Reading a two-helix minibinder against an SRPBCC protein

The starting design is a 63-residue minibinder that lays two helices against its target, an SRPBCC domain-containing protein from Micrococcaceae. Every structure and outcome here comes from computer prediction, and none is measured in the laboratory.

Target sequence: MDGLFSHAAAADQPVPEHRTRTVAVSVPVPPAEAFAAFTDLIHLWWPMELHSAYGPGSHLGFEAQALVEESDDGREQVWGAVRSWAPPSSLVLDLGFGVGPGEPSRVRVDFDAESGGTAVAVAVDGGSRTAGSVDWEPVLRRFARFMGVAGASLRIDPEE

Starting binder: RIFLSQSEVYLLSDIYNHAYRMVRYLRERRRKSGKEKEGKEAEKILIEIMREIKKILYAYIDQ

Computed backbone of the complex, before any changes:
Amino acid sequence: MDGLFSHAAAADQPVPEHRTRTVAVSVPVPPAEAFAAFTDLIHLWWPMELHSAYGPGSHLGFEAQALVEESDDGREQVWGAVRSWAPPSSLVLDLGFGVGPGEPSRVRVDFDAESGGTAVAVAVDGGSRTAGSVDWEPVLRRFARFMGVAGASLRIDPEE
Amino acid sequence: RIFLSQSEVYLLSDIYNHAYRMVRYLRERRRKSGKEKEGKEAEKILIEIMREIKKILYAYIDQ
Repeated sequence: MDGLFSHAAAADQPVPEHRTRTVAVSVPVPPAEAFAAFTDLIHLWWPMELHSAYGPGSHLGFEAQALVEESDDGREQVWGAVRSWAPPSSLVLDLGFGVGPGEPSRVRVDFDAESGGTAVAVAVDGGSRTAGSVDWEPVLRRFARFMGVAGASLRIDPEE
Repeated sequence: RIFLSQSEVYLLSDIYNHAYRMVRYLRERRRKSGKEKEGKEAEKILIEIMREIKKILYAYIDQ
């Protein structure tokens, strides 16, 4: 009813309004190779035991502007929609998997060339978190290990 | 403990992907033909290959 009084009262609140969280890892390959492994090979490193609709036997892939999981028996669940696809440097998803009712998360993945490889950064904005929300720390650790990086150091930044 | 070079990771990934594409092809052909048993034995073998490859990759990346 009067949620606006809270808004007005919070005009000078110190609480951060930046809901973007960034998790990043460095991998020892050029951006085009990192992008391809992140996308074309996602089903081979994604932690299905942590985040999936159908469990470890299912397949995850980008099809027709969507990220789609397919079970062993052919059931499909759309996790999200591709909003930007810019190989080798970036992609953007609206990810509905694991978020509460009302809004998807916006997930941006950037692949930036650096000395000796690529910085792969996942920035997540928006979305109501639920118990099933994707935790990008273990996701990026699996990606890094798939790319040959044992003991990867993640960079985890709440937005400034 | 399994060690794989990056070339070996990509080779296993490529074999997995070929097997997966063949499974998708066999399922689609069965749907279009209406022959419920067409290609099922080949599909079983391909799925087992996919499972074994994924076990190897997960053992490598999960330690």

On the binder's first helix, Gln6, Val9, Tyr10 and Ser13 meet a helical patch of the target that includes Glu33, Leu41, Phe146 and Met147. Further along, binder Tyr16, Asn17 and Tyr20 meet target His43, Leu44, His59 and Glu70, while binder Arg24 and Arg27 reach toward target Glu63, Glu70 and Asp72. The second helix runs past target His43 to Trp46 and ends near target Arg142 and Arg145. Each round makes swaps in the best design so far, called the parent, and is compared with it.

How does the starting design take K54L/Y60E? It ranks far lower, and the variant cannot be placed reliably on the target. In the parent, binder Lys54 hydrogen-bonds to the backbone of target His43 and Ser58, which a leucine side chain cannot do. Binder Tyr60 only grazes target Arg145 and Gly148. The lost bonds are a plausible cause, though the new charge at 60 may also matter.

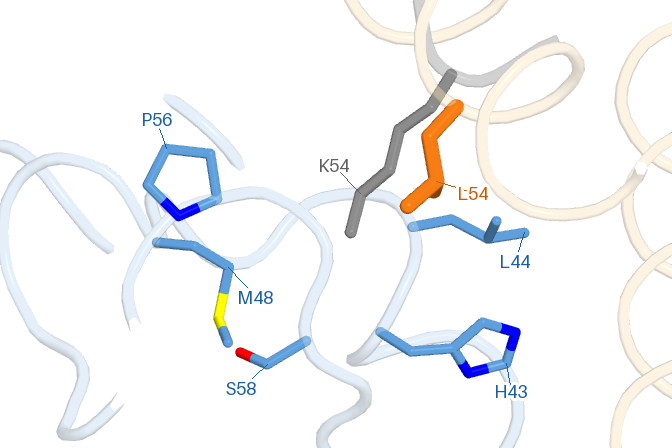
K54L near target His43 and Ser58, with the old side chain gray, the new one orange and target residues blue. Each close-up shows one of several predicted models, with close polar atoms joined by dashes; only those that persist from model to model count as bonds in the text.

What about S13T/K54R? This pair underperforms badly in silico. Arg54 keeps the lysine's backbone bonds and adds one to target Pro56, but binder position 13 trades target Leu41 for Leu44. Binder Gln6 and Val9 also lose their hold on target Phe146, suggesting that new contacts elsewhere do not repay a loosened start to the first helix.

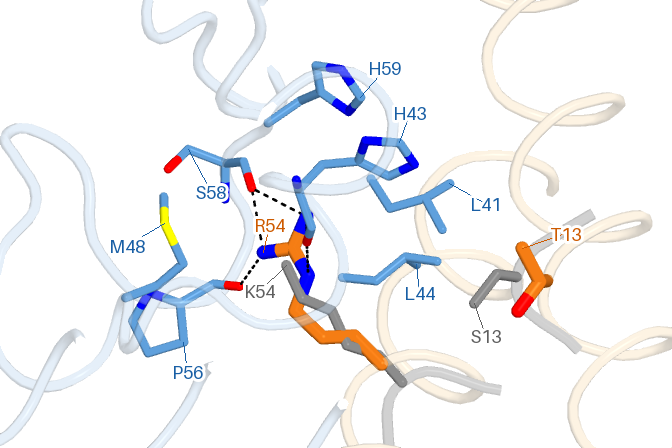
S13T and K54R with target Leu41, His43, Leu44, Pro56 and Ser58.

What happens with Y10H/Y20T? The design ranks much lower. Binder Tyr10 hydrogen-bonds to target Glu33 and leans on Leu41, while binder Tyr20 rests against target His59 and bonds to Glu70. The shorter replacements only brush Glu33 and His59, respectively. Tyrosine offers a broad ring with a hydroxyl at its tip, and that reach probably matters at one or both sites.

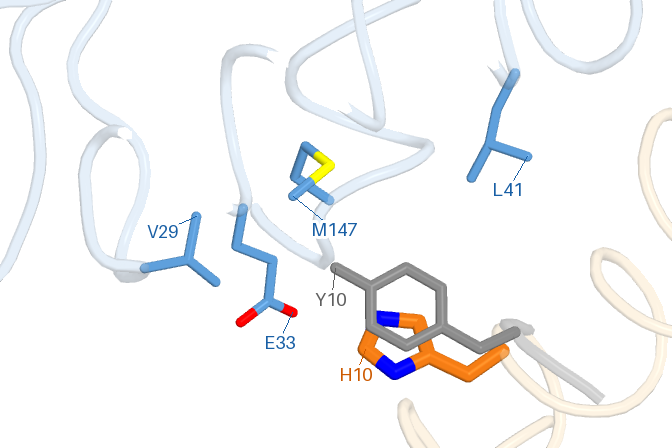
Y10H beside target Glu33 and Leu41.

How does I47K/Y58Q fare? It outperforms the parent in silico and takes its place. Binder Ile47 has no lasting contact with the target, whereas Lys47 forms a salt bridge with target Asp72. At binder position 58, a ring lying against target Arg142 gives way to an amide that hydrogen-bonds to it, although the bond to the target's Trp46 backbone goes. Both new side chains suit their charged neighbors, so either could supply the gain.

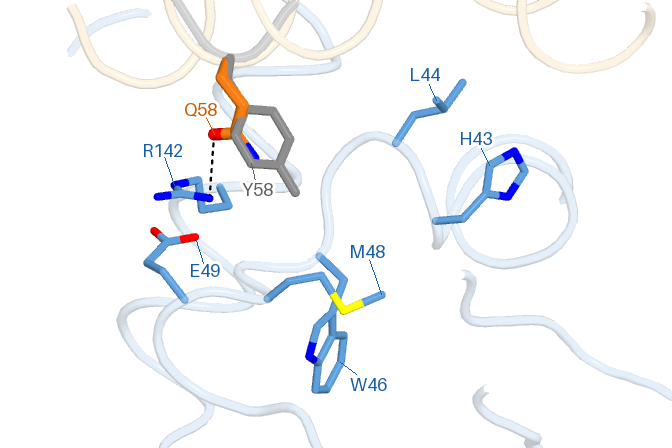
Y58Q among target Trp46, Glu49 and Arg142.

With Lys47 and Gln58 carried forward, what does S13A/I61A do? It is predicted to be harmless, with no clear gain, so the parent stays. Ala13 touches target Leu41 just as the serine does. Binder Ile61 sits among target Trp45, Arg142, Arg145 and Phe146, and alanine keeps only Phe146, which binder Tyr60 now joins. The bulk of isoleucine appears dispensable here.

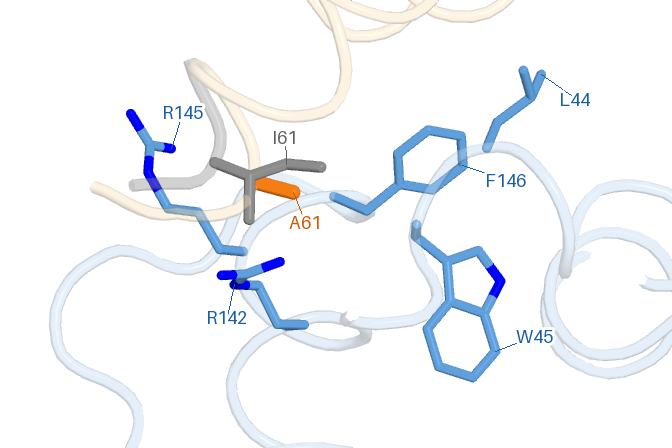
I61A with target Trp45, Arg142, Arg145 and Phe146.

Where does R24S/L57G land? It ranks far below the parent. Ser24 gives up the arginine's salt bridge to target Glu63, and Gly57 has no side chain to replace the leucine's contact with target Leu44. Binder Gln6 and Tyr10 lose hydrogen bonds too. Glycine tends to destabilize helices, so the damage may involve the binder's own shape as well as its contacts.

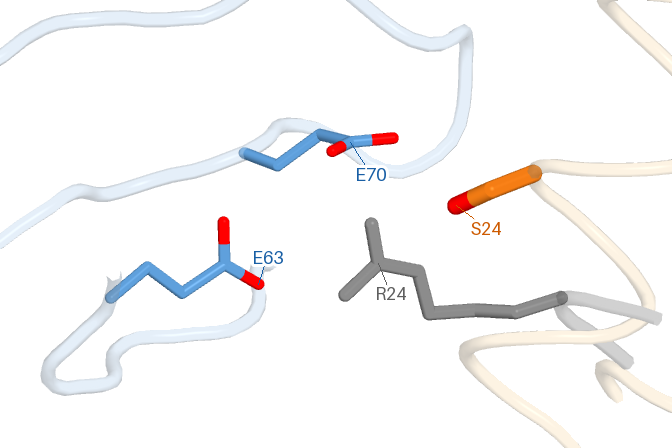
R24S near target Glu63 and Glu70.

What comes of V9P/Q58N? The pair is predicted to be very harmful, leaving no trustworthy model of the complex. In the parent, binder Val9 lies against target Phe146 and binder Gln58 bonds to target Arg142. Asparagine is simply a shorter amide, but proline lacks the backbone hydrogen that a helix relies on, making it the likelier culprit.

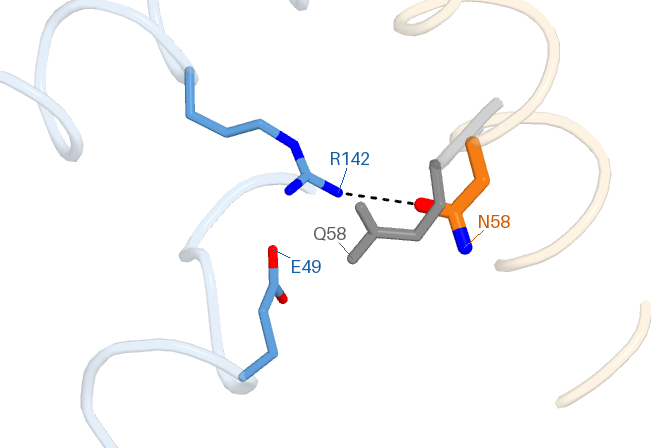
Q58N near target Glu49 and Arg142.

How does the binder respond to R27K/D62A? Its rank is essentially unchanged, and the swaps are not kept. Lys27 loses the arginine's hydrogen bond to the backbone of target Asp72, and Ala62 loses the aspartate's salt bridge to target Arg142. Meanwhile binder Gln6 and Gln58 gain bonds to the target's backbone. The lost links may be minor, or the new ones may compensate.

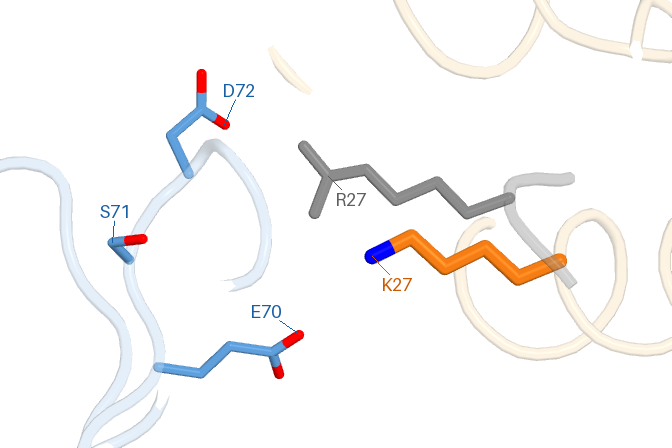
R27K beside target Glu70, Ser71 and Asp72.

And Y20W/Q58N? This variant ranks level with the parent, which remains in place. Trp20 hydrogen-bonds to target His59 and lies against both His59 and Glu70, so another large aromatic can serve here. Asn58 preserves the bond to target Arg142, which strengthens the suspicion that proline causes the trouble in V9P/Q58N.

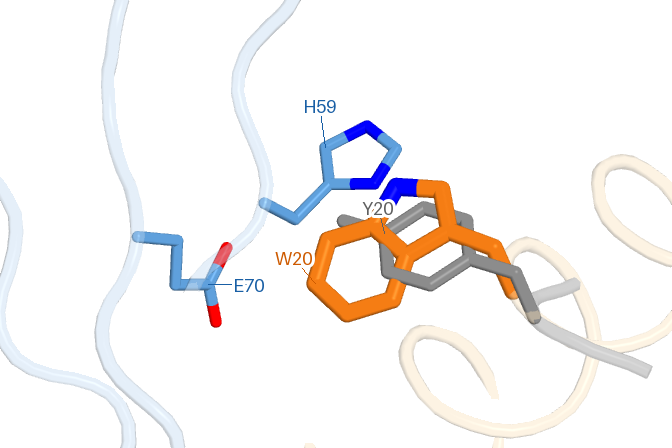
Y20W with target His59 and Glu70.

What is the effect of R27Q/K54Q? The design underperforms by a wide margin in silico. Gln27 drops the bond to the backbone of target Asp72, and Gln54 only skims target His43, whose backbone the lysine bonds to. Each swap also removes a positive charge from a binder facing an acidic target. The combined loss may be too much, but this round cannot apportion it.

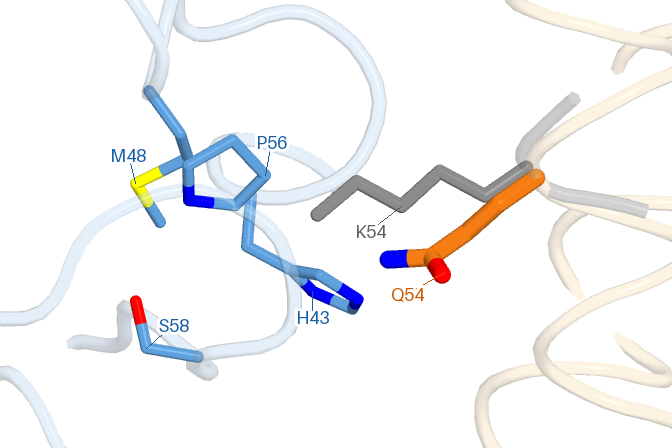
K54Q near target His43, Pro56 and Ser58.

How does Y20W/R24K compare? It ranks lower. Trp20 makes the same contacts with target His59 and Glu70 as before, while the salt bridge from binder position 24 moves from target Glu63 to Glu70. Since tryptophan is tolerated alongside Q58N, the lysine is the likelier cost, perhaps because binder Arg27 now pairs with Glu70 too and Glu63 loses its partner.

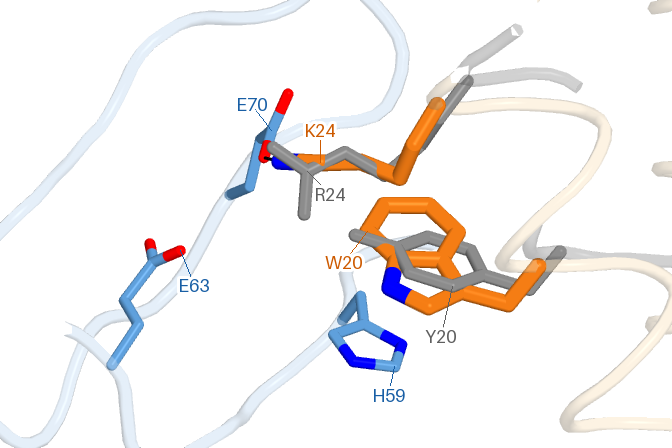
Y20W and R24K with target His59, Glu63 and Glu70.

What follows from Y60L/Q63W, at the binder's tail? The rank drops steeply, and no dependable binding arrangement emerges. Binder Tyr60 only brushes target Arg145, Phe146 and Gly148, and binder Gln63 bonds to target Arg145 through its own backbone. Such light contacts do not explain so large a fall.

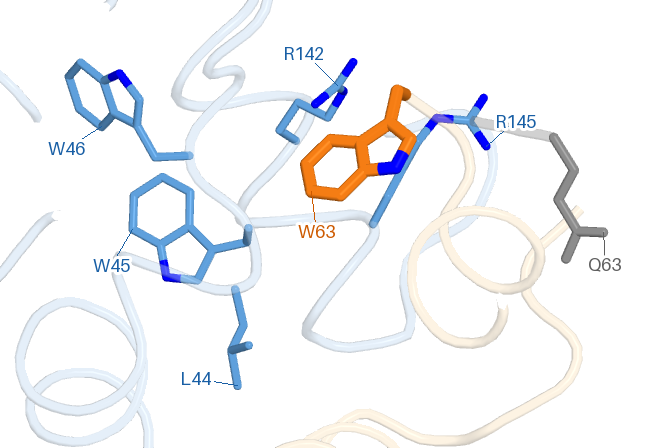
Q63W, with the variant laid onto the earlier design's pose, near target Trp45, Arg142 and Arg145.

What does Y16I/Y20N bring? It is predicted to be strongly harmful, and the binder shifts on the target. Ile16 keeps the tyrosine's contact with target His43 but loses Leu44, while Asn20 still reaches target His59 and Glu70. Binder Gln6 and Val9 leave target Phe146, with Gln6 bonding to target Glu33 instead. The two rings may help set the position of the whole helix.

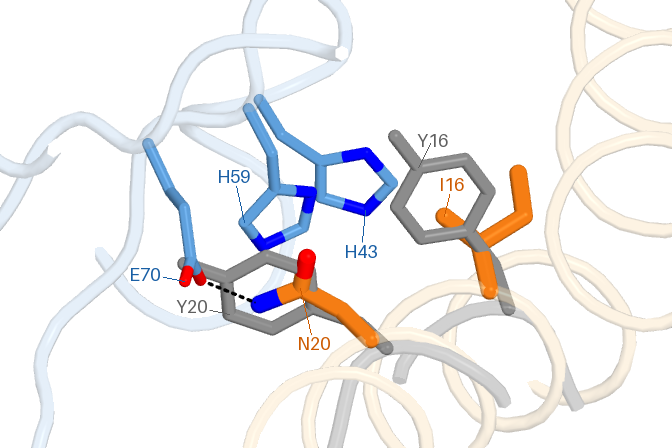
Y16I and Y20N, with the old binder laid onto the new pose, near target His43, His59 and Glu70.

How about S13M/Y16L? This ranks far lower, with no reliable placement of the binder. In the parent, the small binder Ser13 sits against target Leu41, and binder Tyr16 covers target His43 and Leu44. Methionine may crowd a site that accepts alanine, and leucine lacks the tyrosine's flat ring. Either could unseat the helix.

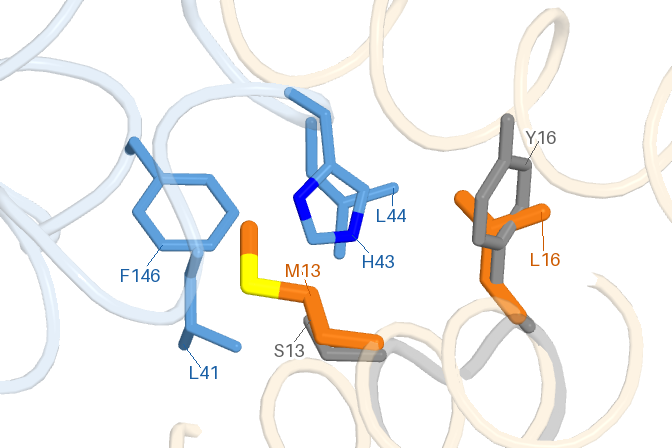
S13M and Y16L, with the variant laid onto the earlier design's pose, near target Leu41, His43 and Leu44.

What happens when two familiar swaps meet in K54Q/I61A? The variant outperforms the parent in silico and replaces it. Lys54 bonds to the backbone of target His43; Gln54 bonds to the backbone of both His43 and Ser58 and nestles against target Leu44 and Gly57. Ala61 retains target Trp45, Arg142 and Phe146, losing only Arg145. Binder Tyr16 gains target His59, and binder Arg27 pairs with target Glu70. Neither swap is part of a gain in its earlier pairing, so context matters. Perhaps the smaller residue at 61 lets the helix settle where glutamine can reach its partners.

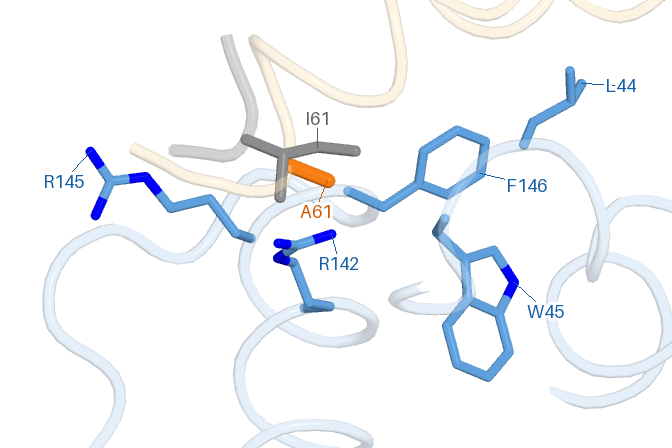
I61A among target Leu44, Trp45, Arg142 and Phe146.

Now that the parent also carries Gln54 and Ala61, what does R1H/R51W do? It ranks about the same and is set aside. Binder position 1 stays clear of the target with either residue. Binder Arg51 forms a salt bridge with target Asp72, whereas Trp51 lies against target Pro56 and Gly57. The exchange looks even, possibly because binder Lys47 is also available to pair with Asp72.

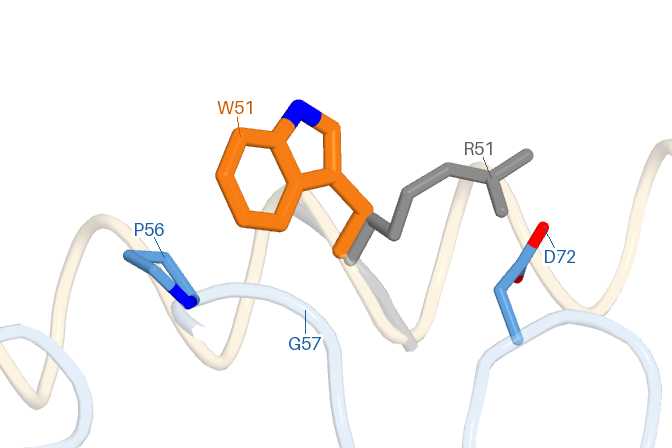
R51W with target Pro56, Gly57 and Asp72.

Where does Y16T/L57I leave the design? It ranks much lower. Thr16 hydrogen-bonds to target His43 but gives up the ring's broad contact with target His43, Leu44 and His59. Ile57 touches target Leu44 and Phe146 just as leucine does, while binder Gln6 loses its grip. The contacts point toward position 16, in line with the other variants lacking that tyrosine, though none changes it alone.

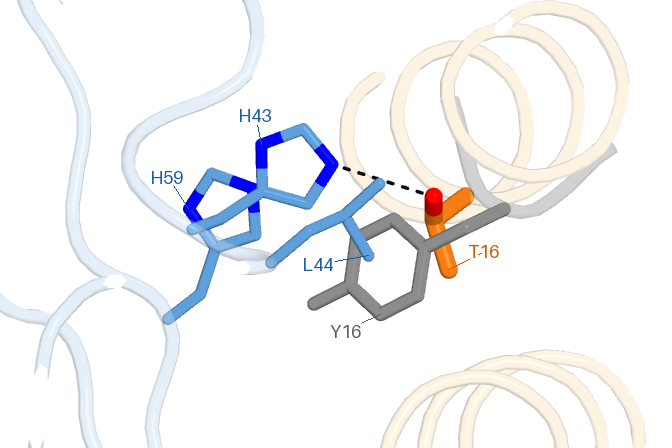
Y16T beside target His43, Leu44 and His59.

What is the result of K47S/Q63L? It underperforms heavily in silico. Ser47 loses the lysine's salt bridge and hydrogen bond to target Asp72. Leu63 rests against target Arg145 in place of a hydrogen bond from the binder's backbone. Binder Gln54 and Gln58 shed contacts as well, so the second helix may be loosened from either end.

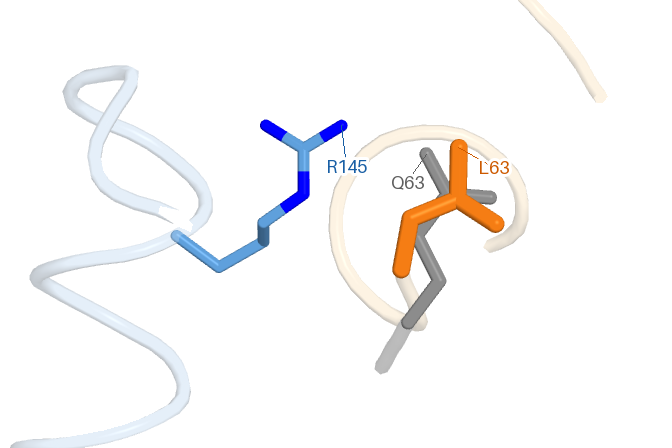
Q63L next to target Arg145.

How does the parent take L57E/D62W? The swaps are predicted to be very harmful, and no credible complex is found. In the parent, binder Leu57 lies against target Leu44 and Phe146, a greasy spot where a glutamate's charge would be costly to bury. Trp62 removes the salt bridge to target Arg142 and adds bulk. Because D62A is tolerated alongside R27K, the buried charge or the bulk seems more to blame than the missing bridge.

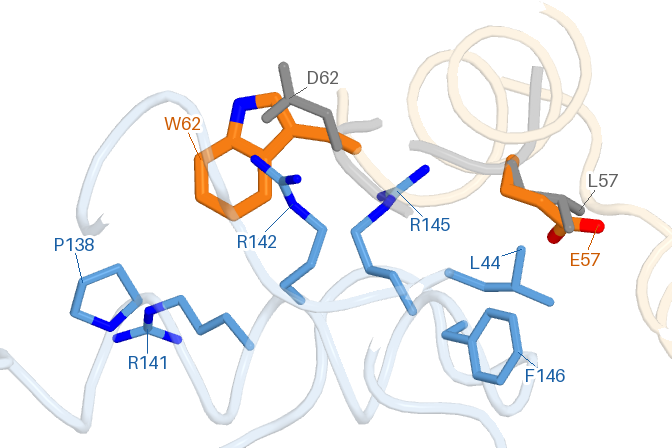
L57E and D62W with target Leu44, Arg142, Arg145 and Phe146.

The best design overall carries I47K/K54Q/Y58Q/I61A. It ranks far higher than the start, and its interface is predicted with confidence.

Final binder: RIFLSQSEVYLLSDIYNHAYRMVRYLRERRRKSGKEKEGKEAEKILKEIMREIQKILQAYADQ

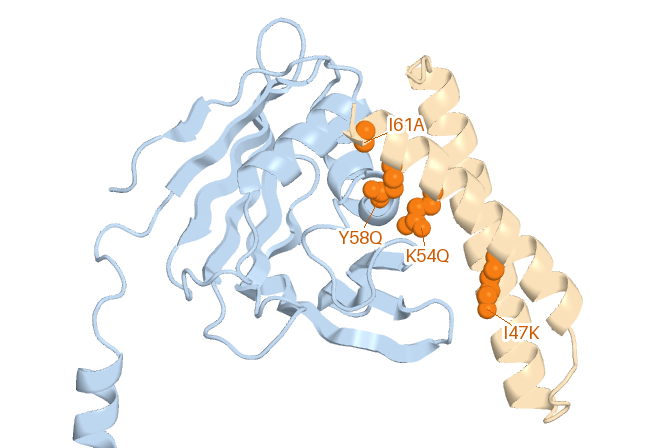
The whole final complex, with the target pale blue, the binder pale orange and the side chains that differ from the start as orange spheres.

So what does this target want from a binder? With the caution that every swap is tested in a pair, the predictions favor large aromatics on the first helix: tyrosine at 10 for target Glu33 and Leu41, tyrosine at 16 for target His43, Leu44 and His59, and tyrosine or tryptophan at 20. They favor serine or alanine at binder position 13, with binder Gln6 and Val9 seated by target Phe146. Toward the target's acidic Glu63, Glu70 and Asp72, they favor positive side chains, notably binder Arg24 and Lys47.

On the second helix, the favored set is leucine at 57 against target Leu44 and Phe146, an amide at 58 for target Arg142, and glutamine at 54, bonding to the target's backbone, together with alanine at 61. The predictions argue against proline or glycine in the helices, charge at 57, bulk at 13, smaller replacements for the tyrosines and hydrophobic swaps at 63.